# Editing an antibody Fv against a helix-turn-helix DNA binding domain protein

The antibody covered a surface of helices and adjoining loops on its target, a helix-turn-helix DNA binding domain protein. Aromatic side chains dominated this patch, with a more polar loop alongside.

Target sequence: MTTIAARPLNVIANEIKRDWAKPFYGAAPYLDAMAALGDIDERYGCYSAEFIVLGFLANSGSWRGQVARRIKKELTDILG

Starting design: VH: EVTLKESGPALVKPTQTLTLTCTFSGFSLSTPGFIVGWIRQPPGKALEWLANIFAFDKKRYNPSLKNRLTISKDTSKNQVVLTMTNMDPVDTATYYCARVQDGIFYVWGQGTMVTVSS VL: DIQMTQSPSSLSASVGDRVTITCLASEDIDDYLAWYQQKPGKAPKLLIYAADTLQSGVPSRFSGSGSGTDYTLTISSLQPEDFATYYCQQQDRLPSTFGGGTKVEIK

Predicted starting complex, target first:
């Protein structure tokens, strides 16, 4: 049985930054925080990685396109 | 339904510090992804953005106000607080808090008028 | 900072008229543009975001268009309840900035 391990959040964040070169200012702080995180079970200070990812998704509405749809689904799958 | 209500003094003397509180109903400040902003409007003039606070306590300020602003949140009271130092008559305005999503001030408080005079 | 130049500063029109309000950004804002309606004594109300997307509950007579630096709010058939001041806001970068407003008066 083969499973595909979730990509680290920092790897995902770097790909987001390449596709969304000028991120919406409300999403940028969440994206920077994701770049400091690996596993979804980690913490960013007193905040869970889950809280950070949910915050990014809530502020990513203006990020559109094929890459955006794929990564938003990937992040949603990581959140369960 | 989310509602916001601003509170604070109606009259402030020049050089004093203004403290404004935004109290939320129907929404918890523990919610992921929220952004709360403060905006002011001098009588008969355009709206001016002041500050935003993010759910994970990141803060952004209008650079034109030269470190006069401090924004904070108190999750236990469901409140966001703005302080503005060294008030001047040109700071007379209606002050609004608003919930922000994707840069949009989509839910506004009713506003509170602050007059700065001797 | 991005300057938002809104025109006209005021206008008068009759019920049923088509009204057009323009907003010019000093730099390309990539459709990060919202329109608000403000009635006297009230907080602004969101009408349109992302330049052309109508907020839920806003009448279909309101529409937004434009791109780059030039944006337009149109009211296709002015109604008595549309007496208000209208503001544009750029959402592209901080500090977020607003146009000077357009006061719409109904004859």

Numbering runs sequentially along each chain, without an antibody scheme. Initially, the second VH binding loop lay against target Pro29, Tyr30 and Phe51, while VL met target Phe24, Tyr25 and Ser62. All structures and binding changes came from computation, not experiment. Each candidate was built from and compared with the best design so far, called the reference.

## Candidate 1

VH Ala55Phe + VH Gly103Ile + VL Tyr32Trp was disfavored by the calculation. VH Phe55 reached target Tyr47 but lost alanine's backbone hydrogen bond to target Tyr30, and VL Trp32 lost tyrosine's hydrogen bond to target Ser62. VH Ile103 stayed peripheral. The lost bonds may have outweighed the added packing.

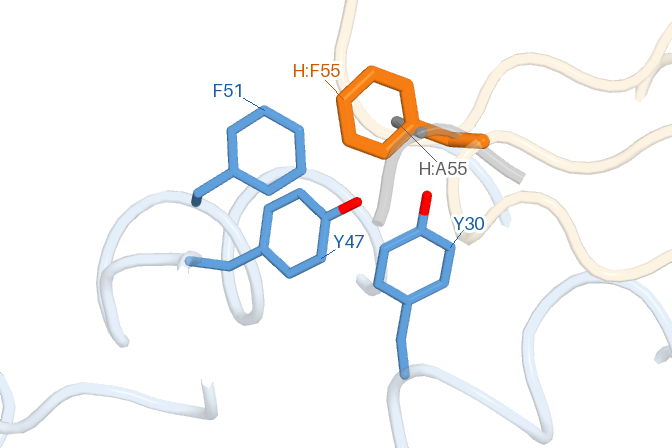
VH Ala55Phe is shown with the old side chain gray, the new one orange, and target Tyr30, Tyr47 and Phe51 blue. The close-ups each come from a single predicted structure, whose polar contacts are dashed; the discussion ignores those that don't recur across predictions.

## Candidate 2

VH Val100Asn was predicted to be advantageous and became the reference. Both side chains, in the third VH loop, only grazed target Tyr25, although nearby VH Asp102 gained contact with target Asn59. The benefit may have been indirect.

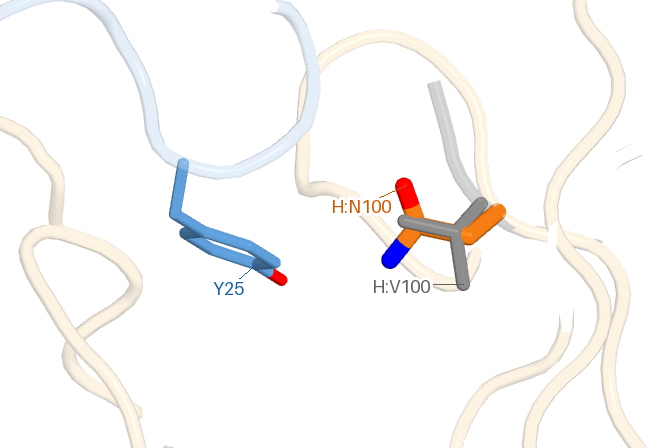
VH Val100Asn appears beside target Tyr25.

## Candidate 3

VH Ala55Trp + VH Phe56Glu was predicted to be severely damaging. Both new residues hydrogen-bonded to target Tyr30. However, VH Phe56 had nestled among target Pro29, Tyr30, Tyr44, Tyr47, Phe51 and Ile52, and glutamate kept only the packing against Tyr47. A carboxylate probably suited this hydrophobic pocket poorly, though the tryptophan may have contributed.

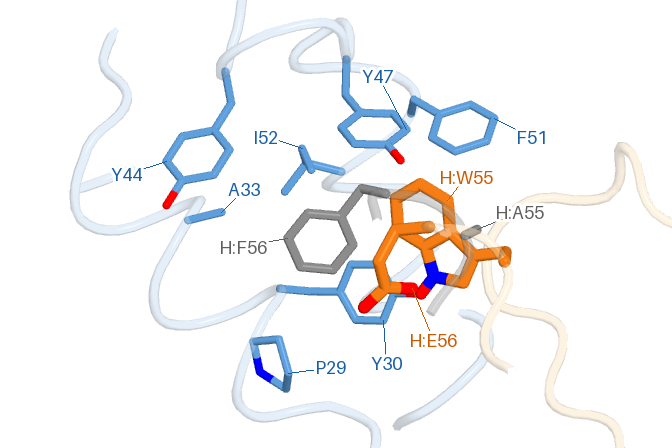
VH Ala55Trp + VH Phe56Glu is shown with target residues including Tyr30, Tyr47 and Phe51.

## Candidate 4

The calculation strongly disfavored VH Asp102Leu. Aspartate had touched target Asn59 and hydrogen-bonded to the backbone of target Gly61. Leucine's side chain cannot make that bond, a plausible cause, but the variant could not be positioned reliably.

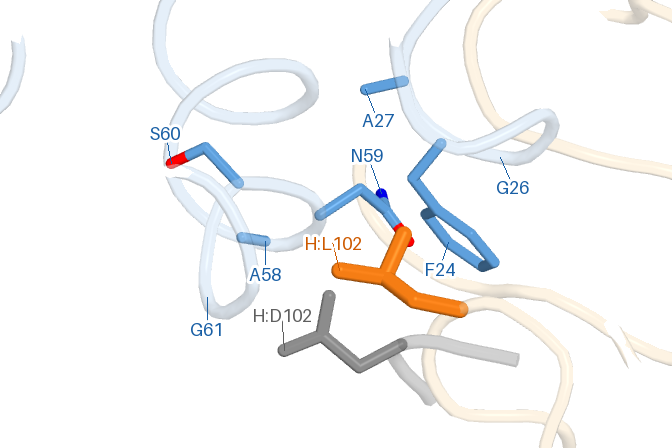
VH Asp102Leu is overlaid on the reference pose near target Asn59, Ser60 and Gly61.

## Candidate 5

VH Ala55Phe + VH Gln101Glu + VL Thr53Ser was predicted to be damaging. VH Phe55 again reached target Tyr47, and VL Ser53 gained a hydrogen bond to target Arg64. Meanwhile, VH Phe54 lost its packing against target Pro29 and Tyr30. Bulk at VH 55 may have displaced this neighbor, although that edit was not isolated.

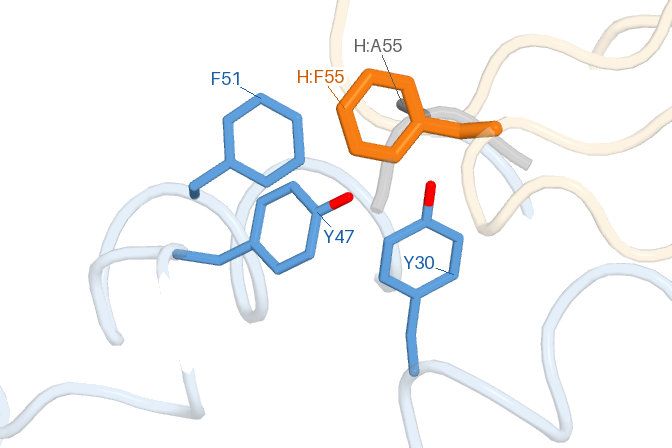
VH Ala55Phe appears with target Tyr30, Tyr47 and Phe51.

## Candidate 6

VH Lys58Asp was predicted to be tolerated, with no clear gain, and was not retained. Either side chain rested against target Pro29, suggesting that charge mattered little there.

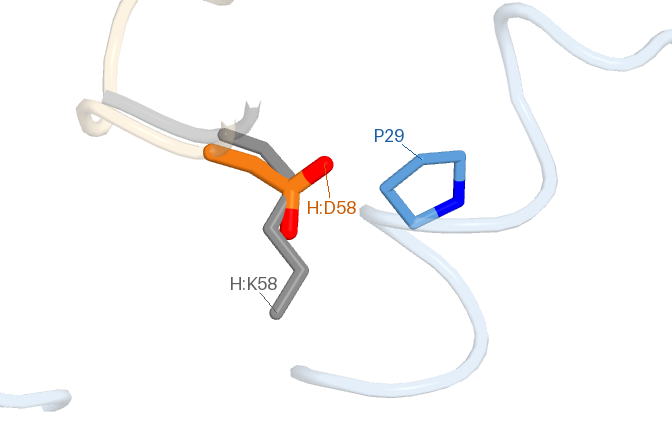
VH Lys58Asp is shown beside target Pro29.

## Candidate 7

VH Lys58Asp + VL Arg93Tyr was neutral in the calculation, leaving the reference unchanged. VH Asp58 kept the contact with target Pro29. VL Arg93 had skimmed target Tyr25, whereas tyrosine leaned on target Lys22 without evident benefit.

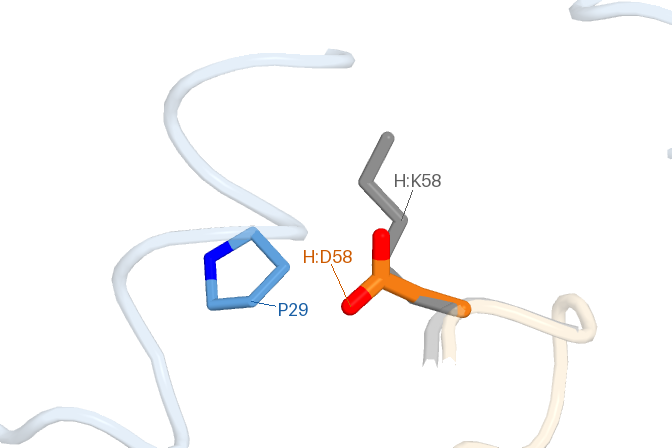
The VH Lys58Asp edit appears with target Pro29.

## Candidate 8

VH Gly33Phe + VH Phe54Asn was heavily disfavored by the calculation. The glycine backbone had hydrogen-bonded to target Asn59, and VH Phe54 had covered target Gly26, Pro29 and Tyr30. No dependable model of the complex emerged, so crowding at the first position and lost packing at the second remained conjectures.

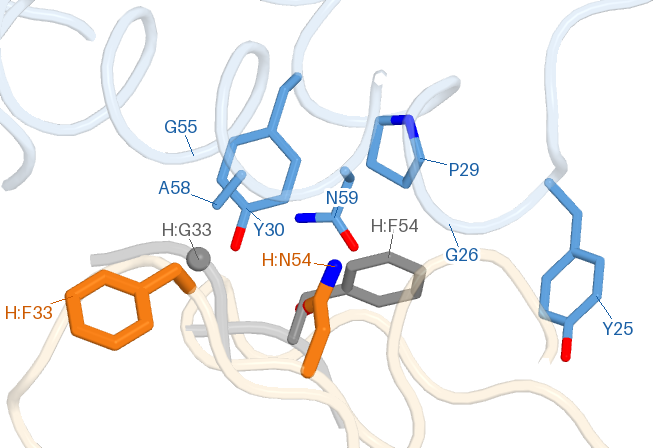
VH Gly33Phe + VH Phe54Asn is shown near target Gly26, Pro29, Tyr30 and Asn59.

## Candidate 9

The calculation favored VL Tyr32Thr + VL Asp92Gly + VL Arg93Ser, and all three edits entered the reference. Threonine gave up tyrosine's hydrogen bond and packing with target Ser62, while the other two positions still only brushed target Tyr25. VH Asn100 gained a hydrogen bond to that same tyrosine, but the contacts did not clearly explain the improvement.

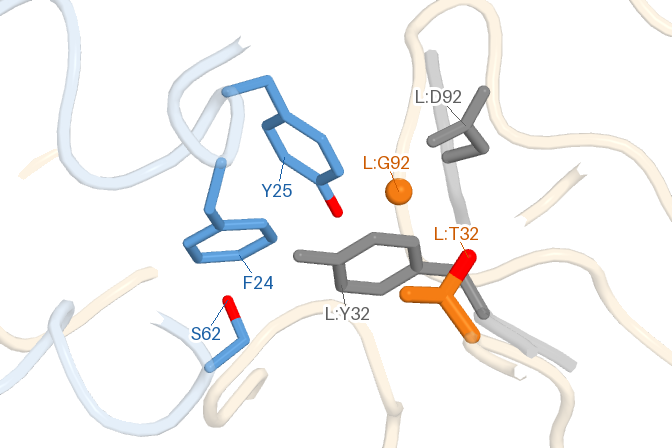
VL Tyr32Thr + VL Asp92Gly appears with target Phe24, Tyr25 and Ser62.

## Candidate 10

For VH Phe56Glu + VH Asn100Gln, the predicted damage was large. Glutamine preserved the hydrogen bond to target Tyr25. Glutamate bonded to target Tyr30 but abandoned target Pro29, Tyr44, Phe51 and Ile52, again suggesting a cost to removing the aromatic ring.

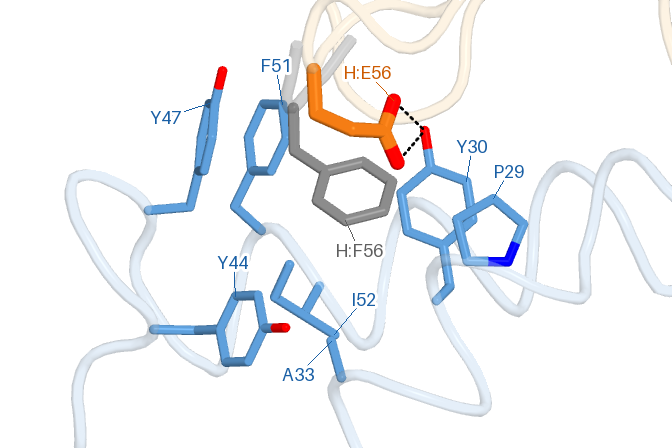
VH Phe56Glu is shown among target Pro29, Tyr30, Tyr44, Tyr47, Phe51 and Ile52.

## Candidate 11

VH Phe34Val + VL Gly92Asp was favored by the calculation and became the reference, restoring the original VL aspartate. Both positions made only glancing contacts before and after. Elsewhere, hydrogen bonds formed from the VH Gly33 backbone to target Tyr30 and from VH Asn52 to target Tyr25, and VH Ile35 met target Phe24. VH Phe54 and Ala55 lost some contacts. The loops may have settled more favorably, though neither edit could be credited alone.

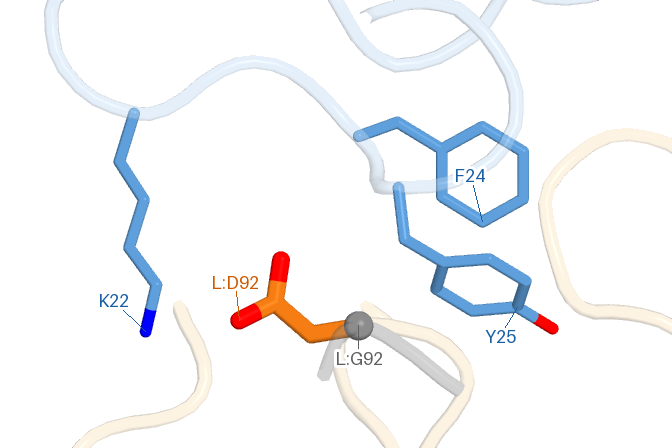
VL Gly92Asp appears with target Lys22, Phe24 and Tyr25.

## Candidate 12

VH Gly33Tyr + VH Phe56Met was predicted to be highly damaging. Tyrosine reached target Leu54, Gly55 and Ala58 but forfeited glycine's backbone hydrogen bonds to target Tyr30 and Asn59. Methionine occupied much of the pocket yet missed target Ala33 and Tyr44. Either loss could have mattered.

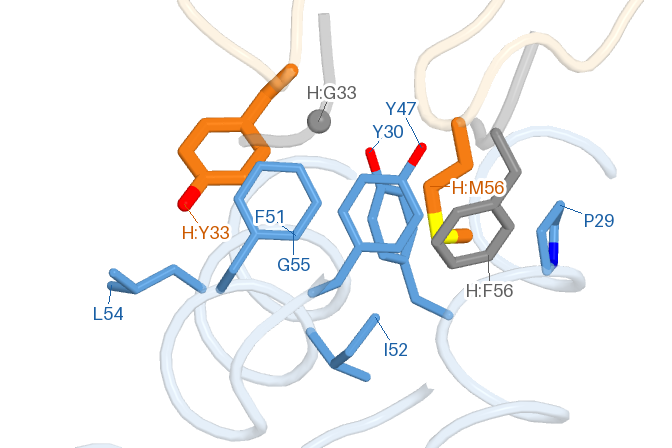
VH Gly33Tyr + VH Phe56Met is shown near target Tyr30, Tyr47, Leu54 and Gly55.

## Candidate 13

The calculation sharply disfavored VH Phe56Tyr + VL Thr32Ser. Neither residue at VL 32 held a steady target contact. Tyrosine kept most pocket contacts, exchanging target Ala33 for Phe51, but VH Ile35, Asn52 and Phe54 all lost interactions. Accommodating its hydroxyl may have shifted the surrounding interface.

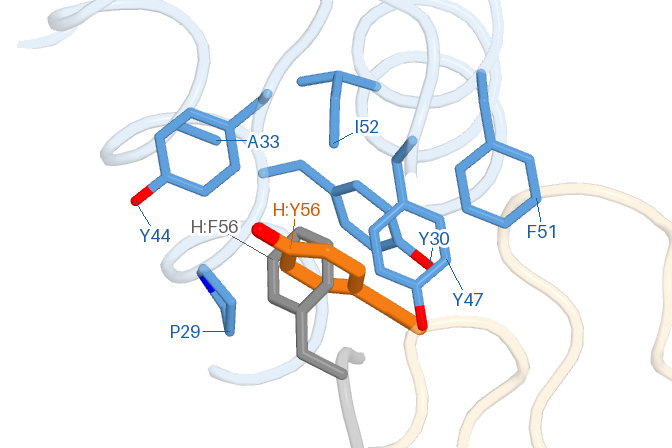
VH Phe56Tyr appears among target residues including Tyr30, Ala33, Tyr44 and Phe51.

## Candidate 14

VH Gly33Glu + VH Ala55Phe + VH Phe56Leu was predicted to do severe damage. Glutamate lost glycine's backbone hydrogen bonds, and leucine retained only target Tyr44. VH Phe55 took over several pocket contacts, but a ring supplied from the adjacent position apparently could not compensate.

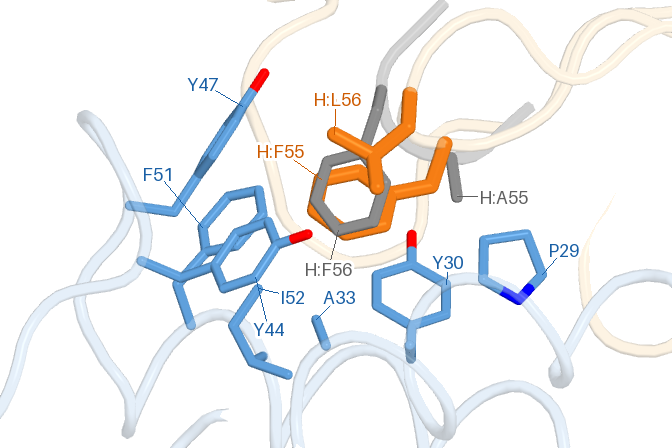
VH Ala55Phe + VH Phe56Leu is shown near target Pro29, Tyr30, Tyr44 and Tyr47.

## Candidate 15

VH Ser30Lys was predicted to be tolerated without advantage, so the reference stood. Both side chains lay at the fringe of target Phe51, consistent with a minor role.

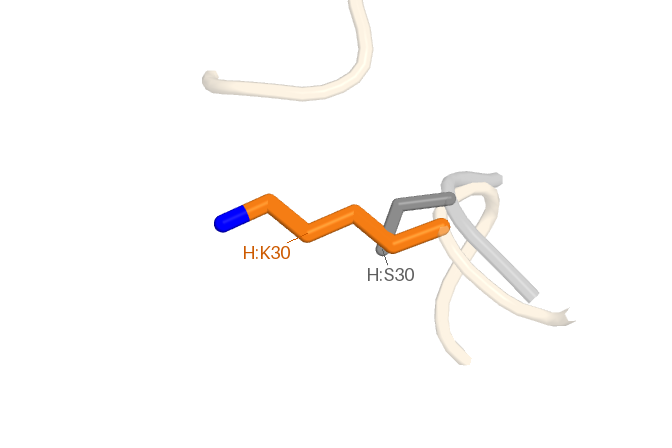
VH Ser30Lys is shown with no target residue close enough to draw.

## The final design and the target's preferences

Candidate 11 was the best overall, and the calculation favored it strongly over the start. It carried VH Phe34Val + VH Val100Asn + VL Tyr32Thr + VL Arg93Ser.

Final design: VH: EVTLKESGPALVKPTQTLTLTCTFSGFSLSTPGVIVGWIRQPPGKALEWLANIFAFDKKRYNPSLKNRLTISKDTSKNQVVLTMTNMDPVDTATYYCARNQDGIFYVWGQGTMVTVSS VL: DIQMTQSPSSLSASVGDRVTITCLASEDIDDTLAWYQQKPGKAPKLLIYAADTLQSGVPSRFSGSGSGTDYTLTISSLQPEDFATYYCQQQDSLPSTFGGGTKVEIK

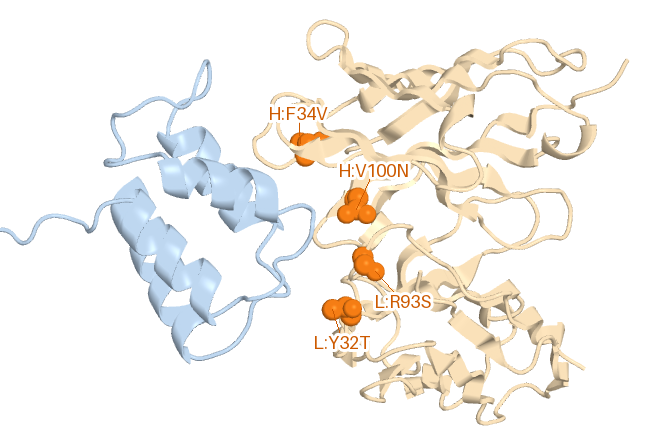
The final complex shows the target in pale blue, the binder in pale orange, and side chains differing from the start as orange spheres.

The predictions favored an interface carried mainly by VH. Phenylalanine at VH 56 filled the hydrophobic pocket, flanked by aromatic VH Phe54 and small VH Ala55. Glycine at VH 33 offered its backbone to target Tyr30 and Asn59, and aspartate at VH 102 bonded to the backbone of target Gly61. VH Pro32, VH Ile35 and VL Leu94 added nonpolar contacts but were never varied.

Predicted gains came at the margins, from polar asparagine at VH 100 and, within combined edits, smaller side chains at VH 34, VL 32 and VL 93. VH 30 and 58 tolerated changes in charge. The predictions argued against leucine at VH 102 and, on the evidence of combined edits only, against enlarging VH 33 or 55 or replacing VH Phe56, even with tyrosine.